Designing a minibinder against the Jumonji-like protein of Cydia pomonella

Target, the Jumonji-like protein: MSDTIRFAVIYQYISKMFSRWGPVSRELAAIKAHLRTQSVVFARSPLLDGSEVNLPRLYHAVERNGGLSNVIQRKRWGRVADEMKLTKLQHPERKLDPIYMRYLLPYATLSDQERQSIMAEVEKCWTTKYQKMLERARNPFQRQNRMLGTECESESDDEGEDGNTAGALQEAEDCIVQGRTMNLVTFKKVSQNLSTKWKMATQLVRYMRLRTA

Starting minibinder: NKFIELFEEPLKIFVESFKPMIKRHGKKMLKEALEGIKKSKKEAIEEIKEFDDIEDEEEREEKINQKVHNKALKLMTKLFLAFKKKEEKKKK

The predicted pose of the binder on its target:
Amino acid sequence: MSDTIRFAVIYQYISKMFSRWGPVSRELAAIKAHLRTQSVVFARSPLLDGSEVNLPRLYHAVERNGGLSNVIQRKRWGRVADEMKLTKLQHPERKLDPIYMRYLLPYATLSDQERQSIMAEVEKCWTTKYQKMLERARNPFQRQNRMLGTECESESDDEGEDGNTAGALQEAEDCIVQGRTMNLVTFKKVSQNLSTKWKMATQLVRYMRLRTA
Amino acid sequence: NKFIELFEEPLKIFVESFKPMIKRHGKKMLKEALEGIKKSKKEAIEEIKEFDDIEDEEEREEKINQKVHNKALKLMTKLFLAFKKKEEKKKK
């Protein structure tokens, strides 16, 4: 029961609180949550040259360059790659376009209000998680008491060493899906999923034509 | 910045978790630790101003978060080592 072990436990909780908050982390969680409604599930962002792609940054880089249509028509993938800090990337149009189409197109077809709503839910879930982490840090032995009961099996301790951005995004996504109010959230997701699939199919055809023109 | 707004509370909880050990060395040490947290927050607020001229909002926010994160962890480590050093001096 050393003070060093107590320090390590509390240090880990507090470090996770500081590592999980940021606009990039929140938006990646929103992208993942929406993609899950489209049957696209991923634990980590796709790799490009051995590094995880910053999907929120890619989304906004495309938007700053006039949206996907303009990037395709005016061949601006090089500019997008520069904004992604991938200035050495060979053939950015062949590498970034498929990543965008698979991981970002469903998110990009949402309205601004829909994206803001998902982001608000992610922030609410993070706030709830933050309060739980504060409570655990206040009483680090509470987990031992719950292990005598059944509560430890229902706790989210499995998120303990996700590391940085990817772990935080998975937790936010899971929080959105779970809970009693999840009946309403689940119903809303199903309705949005059907509408979004139709919108996405329409946009996909349009973008495929732009590439062949 | 939300990280700055949240800076003190986790660190206060950290200090409270070692409160029995700290109080064996006098209430002065606890007071100094809590004042150190407030001082470190003020320093963090000043230090993140170096990022005000970064035009890319995502890059600016990432640098602010890294600075605040590192400052909080560094303070926690410094406080723990100080508490442990005092505790070891009192052990027979």

All structures and binding effects described here were computed, not measured.

1. The Phe18Glu variant, modelled with the target, seemed a weaker binder than the starting design, which remained the working design. In binder helix 1, Phe18 had rested against target Asp3, Arg6 and Phe7. The variant could not be placed reliably, but a carboxylate presumably made a poor substitute for a ring beside aromatic and acidic neighbours.

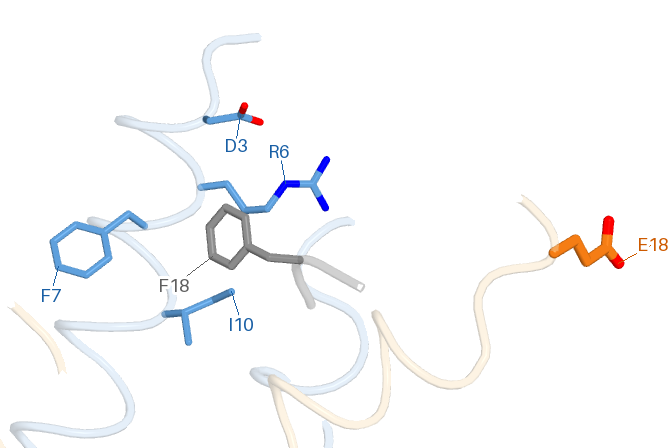
Phe18Glu, with the old side chain in gray, the new one in orange, and target Asp3, Arg6, Phe7 and Ile10 in blue. Only one of the repeated predictions is pictured each time, with dashes for its possible hydrogen bonds; only those that persist from model to model count as bonds in the text.

2. The binder with Phe80Ala was expected to bind less avidly than the working design. Phe80, in binder helix 3, had covered target Asp3 and Phe7. With only a methyl group there, no dependable binding arrangement emerged, suggesting that this patch needed a larger surface against it.

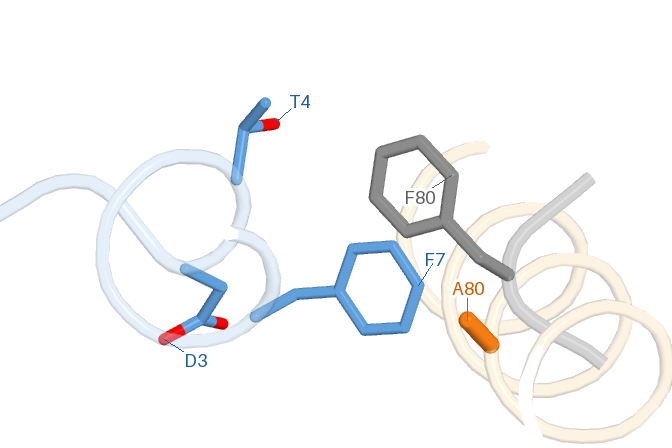
Phe80Ala beside target Asp3, Thr4 and Phe7.

3. Phe3Val probably left predicted binding about as tight, and was not kept. Valine in binder helix 1 met target Phe18 and Trp21, as phenylalanine had, so a smaller hydrophobic group apparently sufficed. Elsewhere, binder Phe80 gained target Thr4, while binder Glu9 lost its salt bridge to target Arg138.

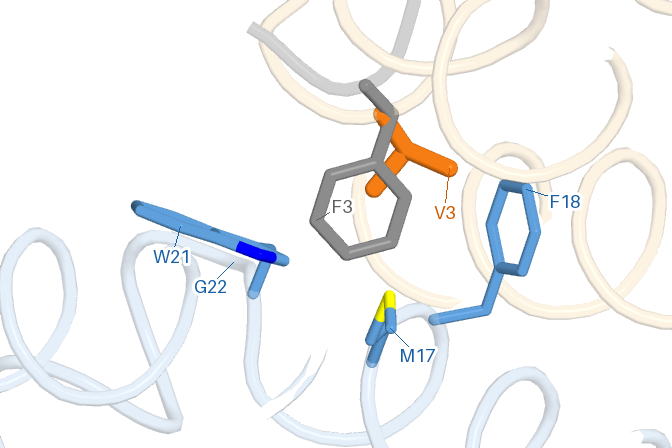
Phe3Val with target Met17, Phe18, Trp21 and Gly22.

4. Modelled in the complex, the Phe80Asn variant appeared to bind more weakly. The binder ring's contacts with target Asp3 and Phe7 gave way to an uncertain placement. A small polar amide seemingly could not replace aromatic packing either.

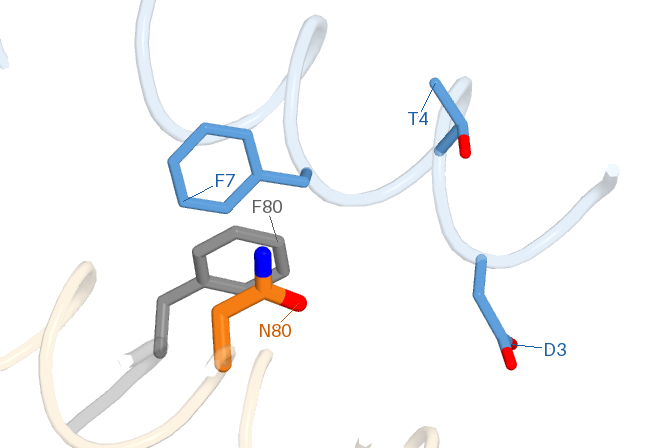
Phe80Asn near target Asp3, Thr4 and Phe7.

5. With Asn65His, the binder was predicted to bind more avidly, and this became the working design. In binder helix 3, asparagine had hydrogen-bonded to the backbone of target Trp21. Histidine bonded instead to the backbone of target Phe18 and lay against target Ser19, while binder His69 gained a bond to the backbone of target Ser15. The imidazole may have helped by combining hydrogen bonding with a flat packing surface.

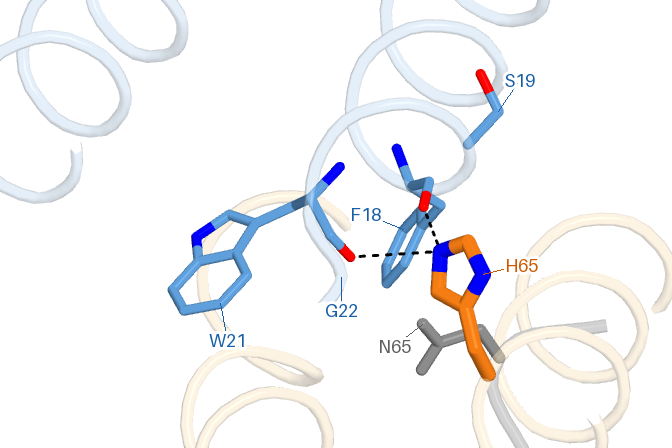
Asn65His among target Phe18, Ser19, Trp21 and Gly22.

6. Phe80Gln likely loosened binding, according to the prediction. Binder Phe80 had by now been touching target Asp3, Thr4 and Phe7, whereas the variant had no trustworthy position. Even a longer amide fell short, pointing to a need for nonpolar bulk, perhaps specifically a ring.

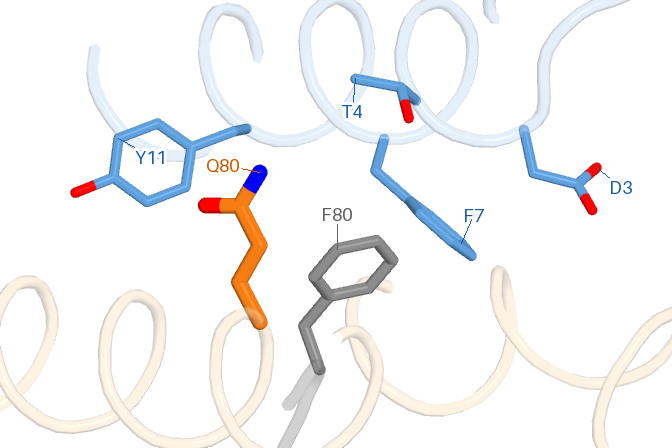
Phe80Gln with target Asp3, Thr4, Phe7 and Tyr11.

7. The modelled Leu73Lys variant seemed no different as a binder and was set aside. Leucine in binder helix 3 had contacted target Tyr11 and Ser15; lysine reached target Gly179 and hydrogen-bonded to its backbone. Binder Thr77 also engaged target Ile176 and Val177, so new contacts may have offset lost ones.

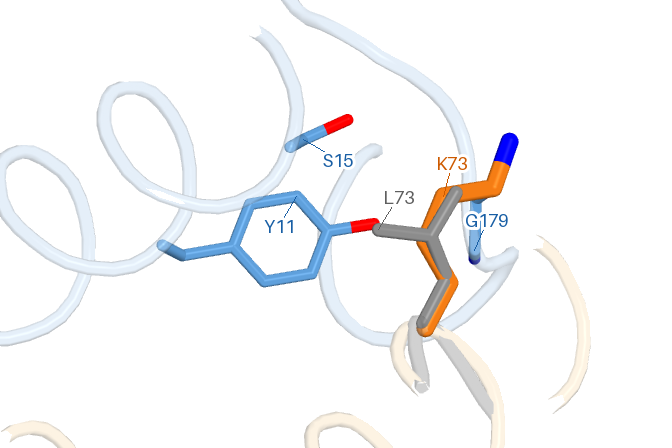
Leu73Lys alongside target Tyr11, Ser15 and Gly179.

8. The binder carrying Glu16Asp was expected to bind as avidly as the working design, which stayed unchanged. Neither residue, in binder helix 1, made lasting contact with the target. Shortening the side chain while keeping its charge apparently mattered little.

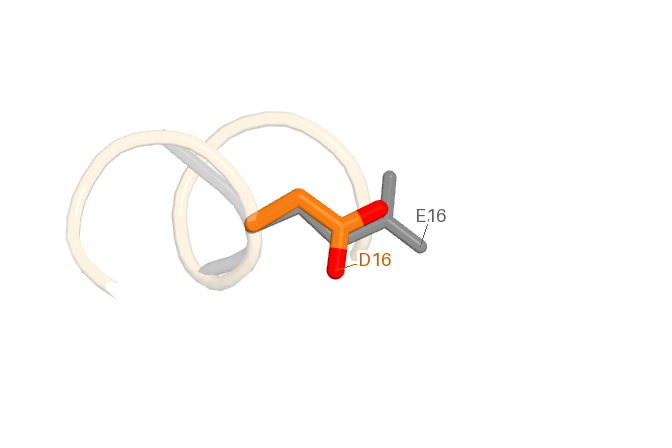
Glu16Asp, with no target residue near enough to draw.

9. Phe14Met probably left the binder holding less tightly in the computed complex. Phenylalanine in binder helix 1 had nestled against target Phe7, Ile10 and Ile14; methionine kept the first two but missed Ile14. A flexible chain perhaps filled this hydrophobic patch less well than a broad, rigid ring.

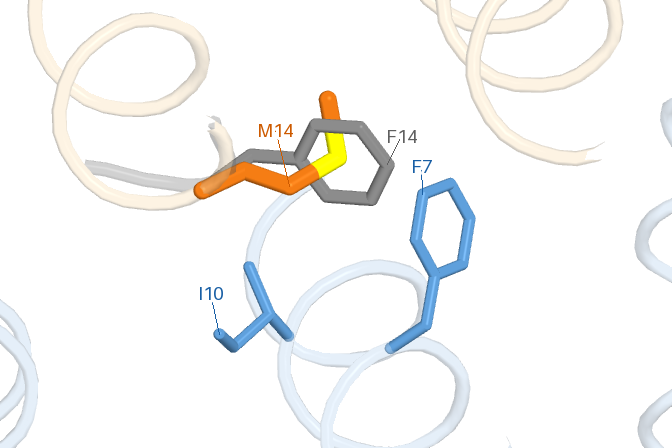
Phe14Met beside target Phe7 and Ile10.

10. The Glu58Phe variant, modelled with the target, appeared a far stronger binder and became the working design, retaining Asn65His. Glutamate in binder helix 3 had formed a salt bridge with target Arg57. Phenylalanine instead settled among target Pro23, Val24, Pro56 and His60, while binder loop residue Asp56 shifted from target Arg57 to Arg64. Covering this largely nonpolar patch plausibly outweighed the lost ion pairs, which often contribute little when exposed to water.

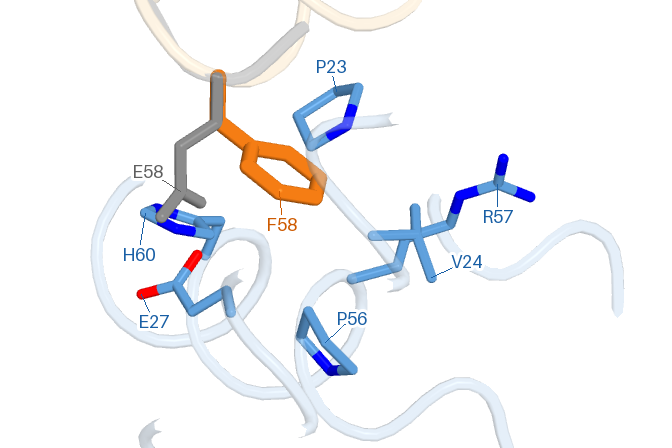
Glu58Phe among target Pro23, Val24, Pro56, Arg57 and His60.

11. With Ser17Asn, predicted binding was about as avid as in the new working design, and the edit was not adopted. Serine in binder helix 1 had only grazed target Arg6 and Ile10. Asparagine contacted target Ile10 and Pro140 and hydrogen-bonded to the backbone of target Ala137. The cost of stripping water from the amide may have cancelled that gain.

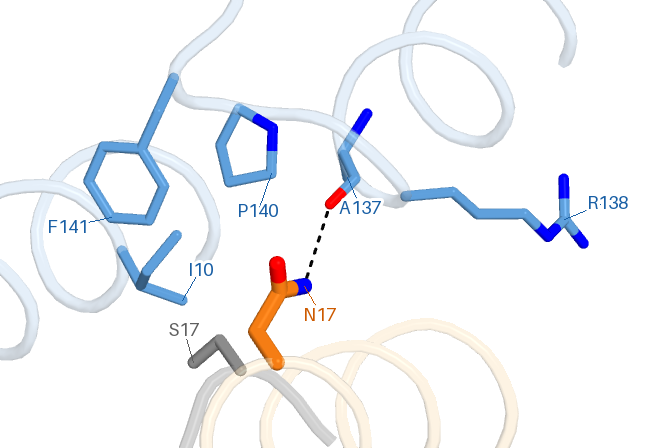
Ser17Asn with target Ile10, Ala137 and Pro140.

12. Glu16Val likely made predicted binding less tight. Neither side chain steadily touched the target, so direct contacts did not explain the result, although binder His69 lost a hydrogen bond to target Ser15 amid other shifts. Since aspartate had been tolerated in step 8, losing the charge may have mattered.

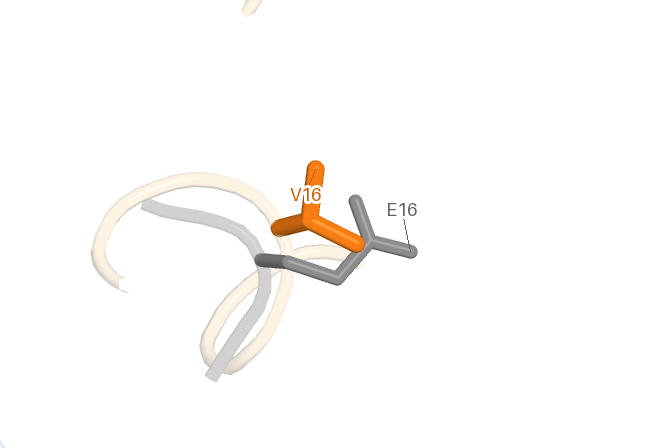
Glu16Val, with no target residue within drawing distance.

13. In the modelled complex, the Glu9Asp variant seemed a weaker binder. Glutamate in binder helix 1 had lain against target Leu134 and paired with target Arg138; aspartate merely brushed target Tyr130. Shorter reach was a plausible cause, though the salt bridge had also vanished in step 3 without an overall penalty.

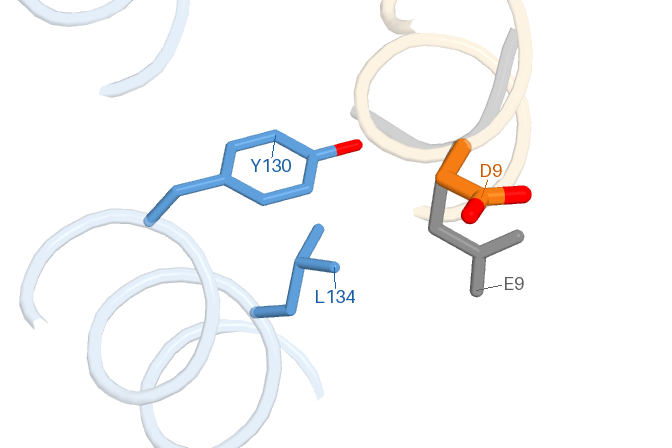
Glu9Asp near target Tyr130 and Leu134.

14. The binder with Leu6Ile was expected to match the working design in avidity, and was not taken forward. Both isomers, in binder helix 1, sat against target Trp21 and Tyr130, and isoleucine added a backbone hydrogen bond to Tyr130. These aromatic residues apparently accepted either branching pattern.

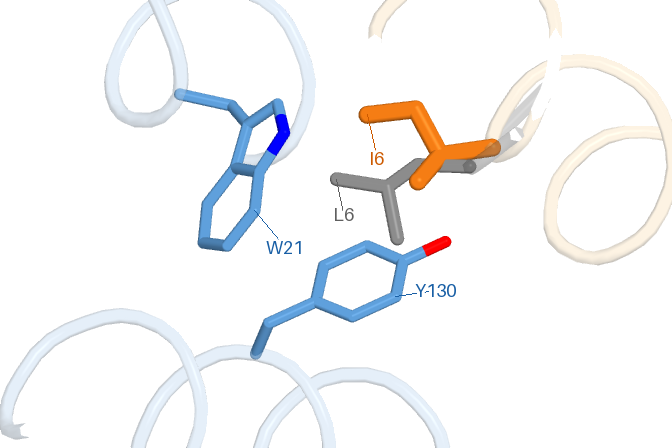
Leu6Ile beside target Trp21 and Tyr130.

15. By prediction, Met76Ala probably left the binder holding far less tightly. Methionine in binder helix 3 had spanned target Tyr11 and Ile14, but alanine reached only Tyr11. Binder Pro10 and His65 also lost contact with target Trp21 and Ser19, respectively. Removing the long nonpolar chain likely opened a gap in the hydrophobic interface.

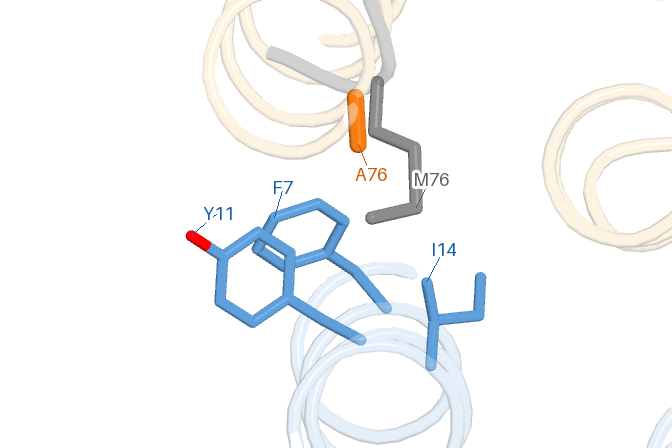
Met76Ala with target Phe7, Tyr11 and Ile14.

16. The Ser17Ile variant, as modelled, seemed neither stronger nor weaker and was not retained. Where binder serine had skimmed the surface, isoleucine pressed against target Ile10 and Pro140 and made a backbone hydrogen bond to target Arg6. As with asparagine, extra contacts here brought no evident benefit.

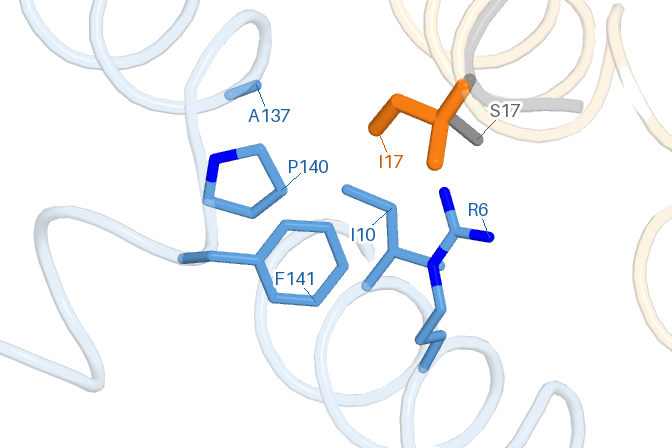
Ser17Ile among target Arg6, Ile10, Ala137 and Pro140.

The best design overall carried Asn65His + Glu58Phe and was predicted to bind far more strongly than the starting design, with a confidently modelled interface.

Final minibinder: NKFIELFEEPLKIFVESFKPMIKRHGKKMLKEALEGIKKSKKEAIEEIKEFDDIEDEFEREEKIHQKVHNKALKLMTKLFLAFKKKEEKKKK

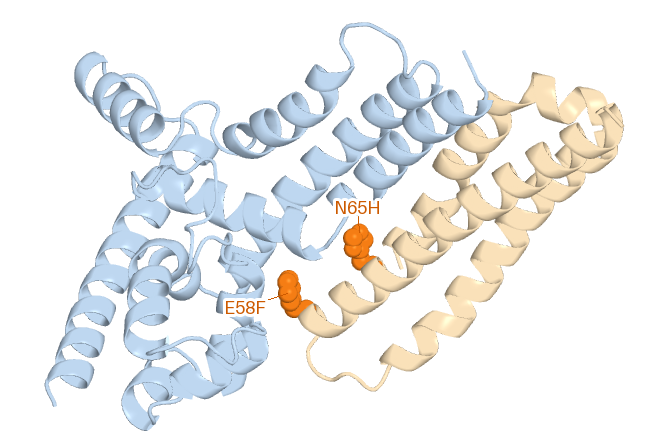
The whole final complex, with the target pale blue, the binder pale orange, and the Asn65His + Glu58Phe side chains as orange spheres.

The predictions favored bulky nonpolar side chains on two target patches. Binder Phe14, Phe18, Met76 and Phe80 covered the helical face around target Phe7, Ile10, Tyr11 and Ile14, while an aromatic ring at binder position 58 covered target Pro23, Val24, Pro56 and His60. Among the binder's polar residues, they favored histidine at 65, able both to pack and to bond to the target backbone, and glutamate at 9, long enough to reach target Leu134 and Arg138.

Binder positions 3 and 6 accepted the other hydrophobic residues tried, and positions 17 and 73 tolerated different chemistry without gain. The binder changes to avoid, according to the predictions, were small or polar replacements for Phe80, an acid at 18, methionine at 14, valine at 16, a shorter acid at 9 and, above all, truncation of Met76.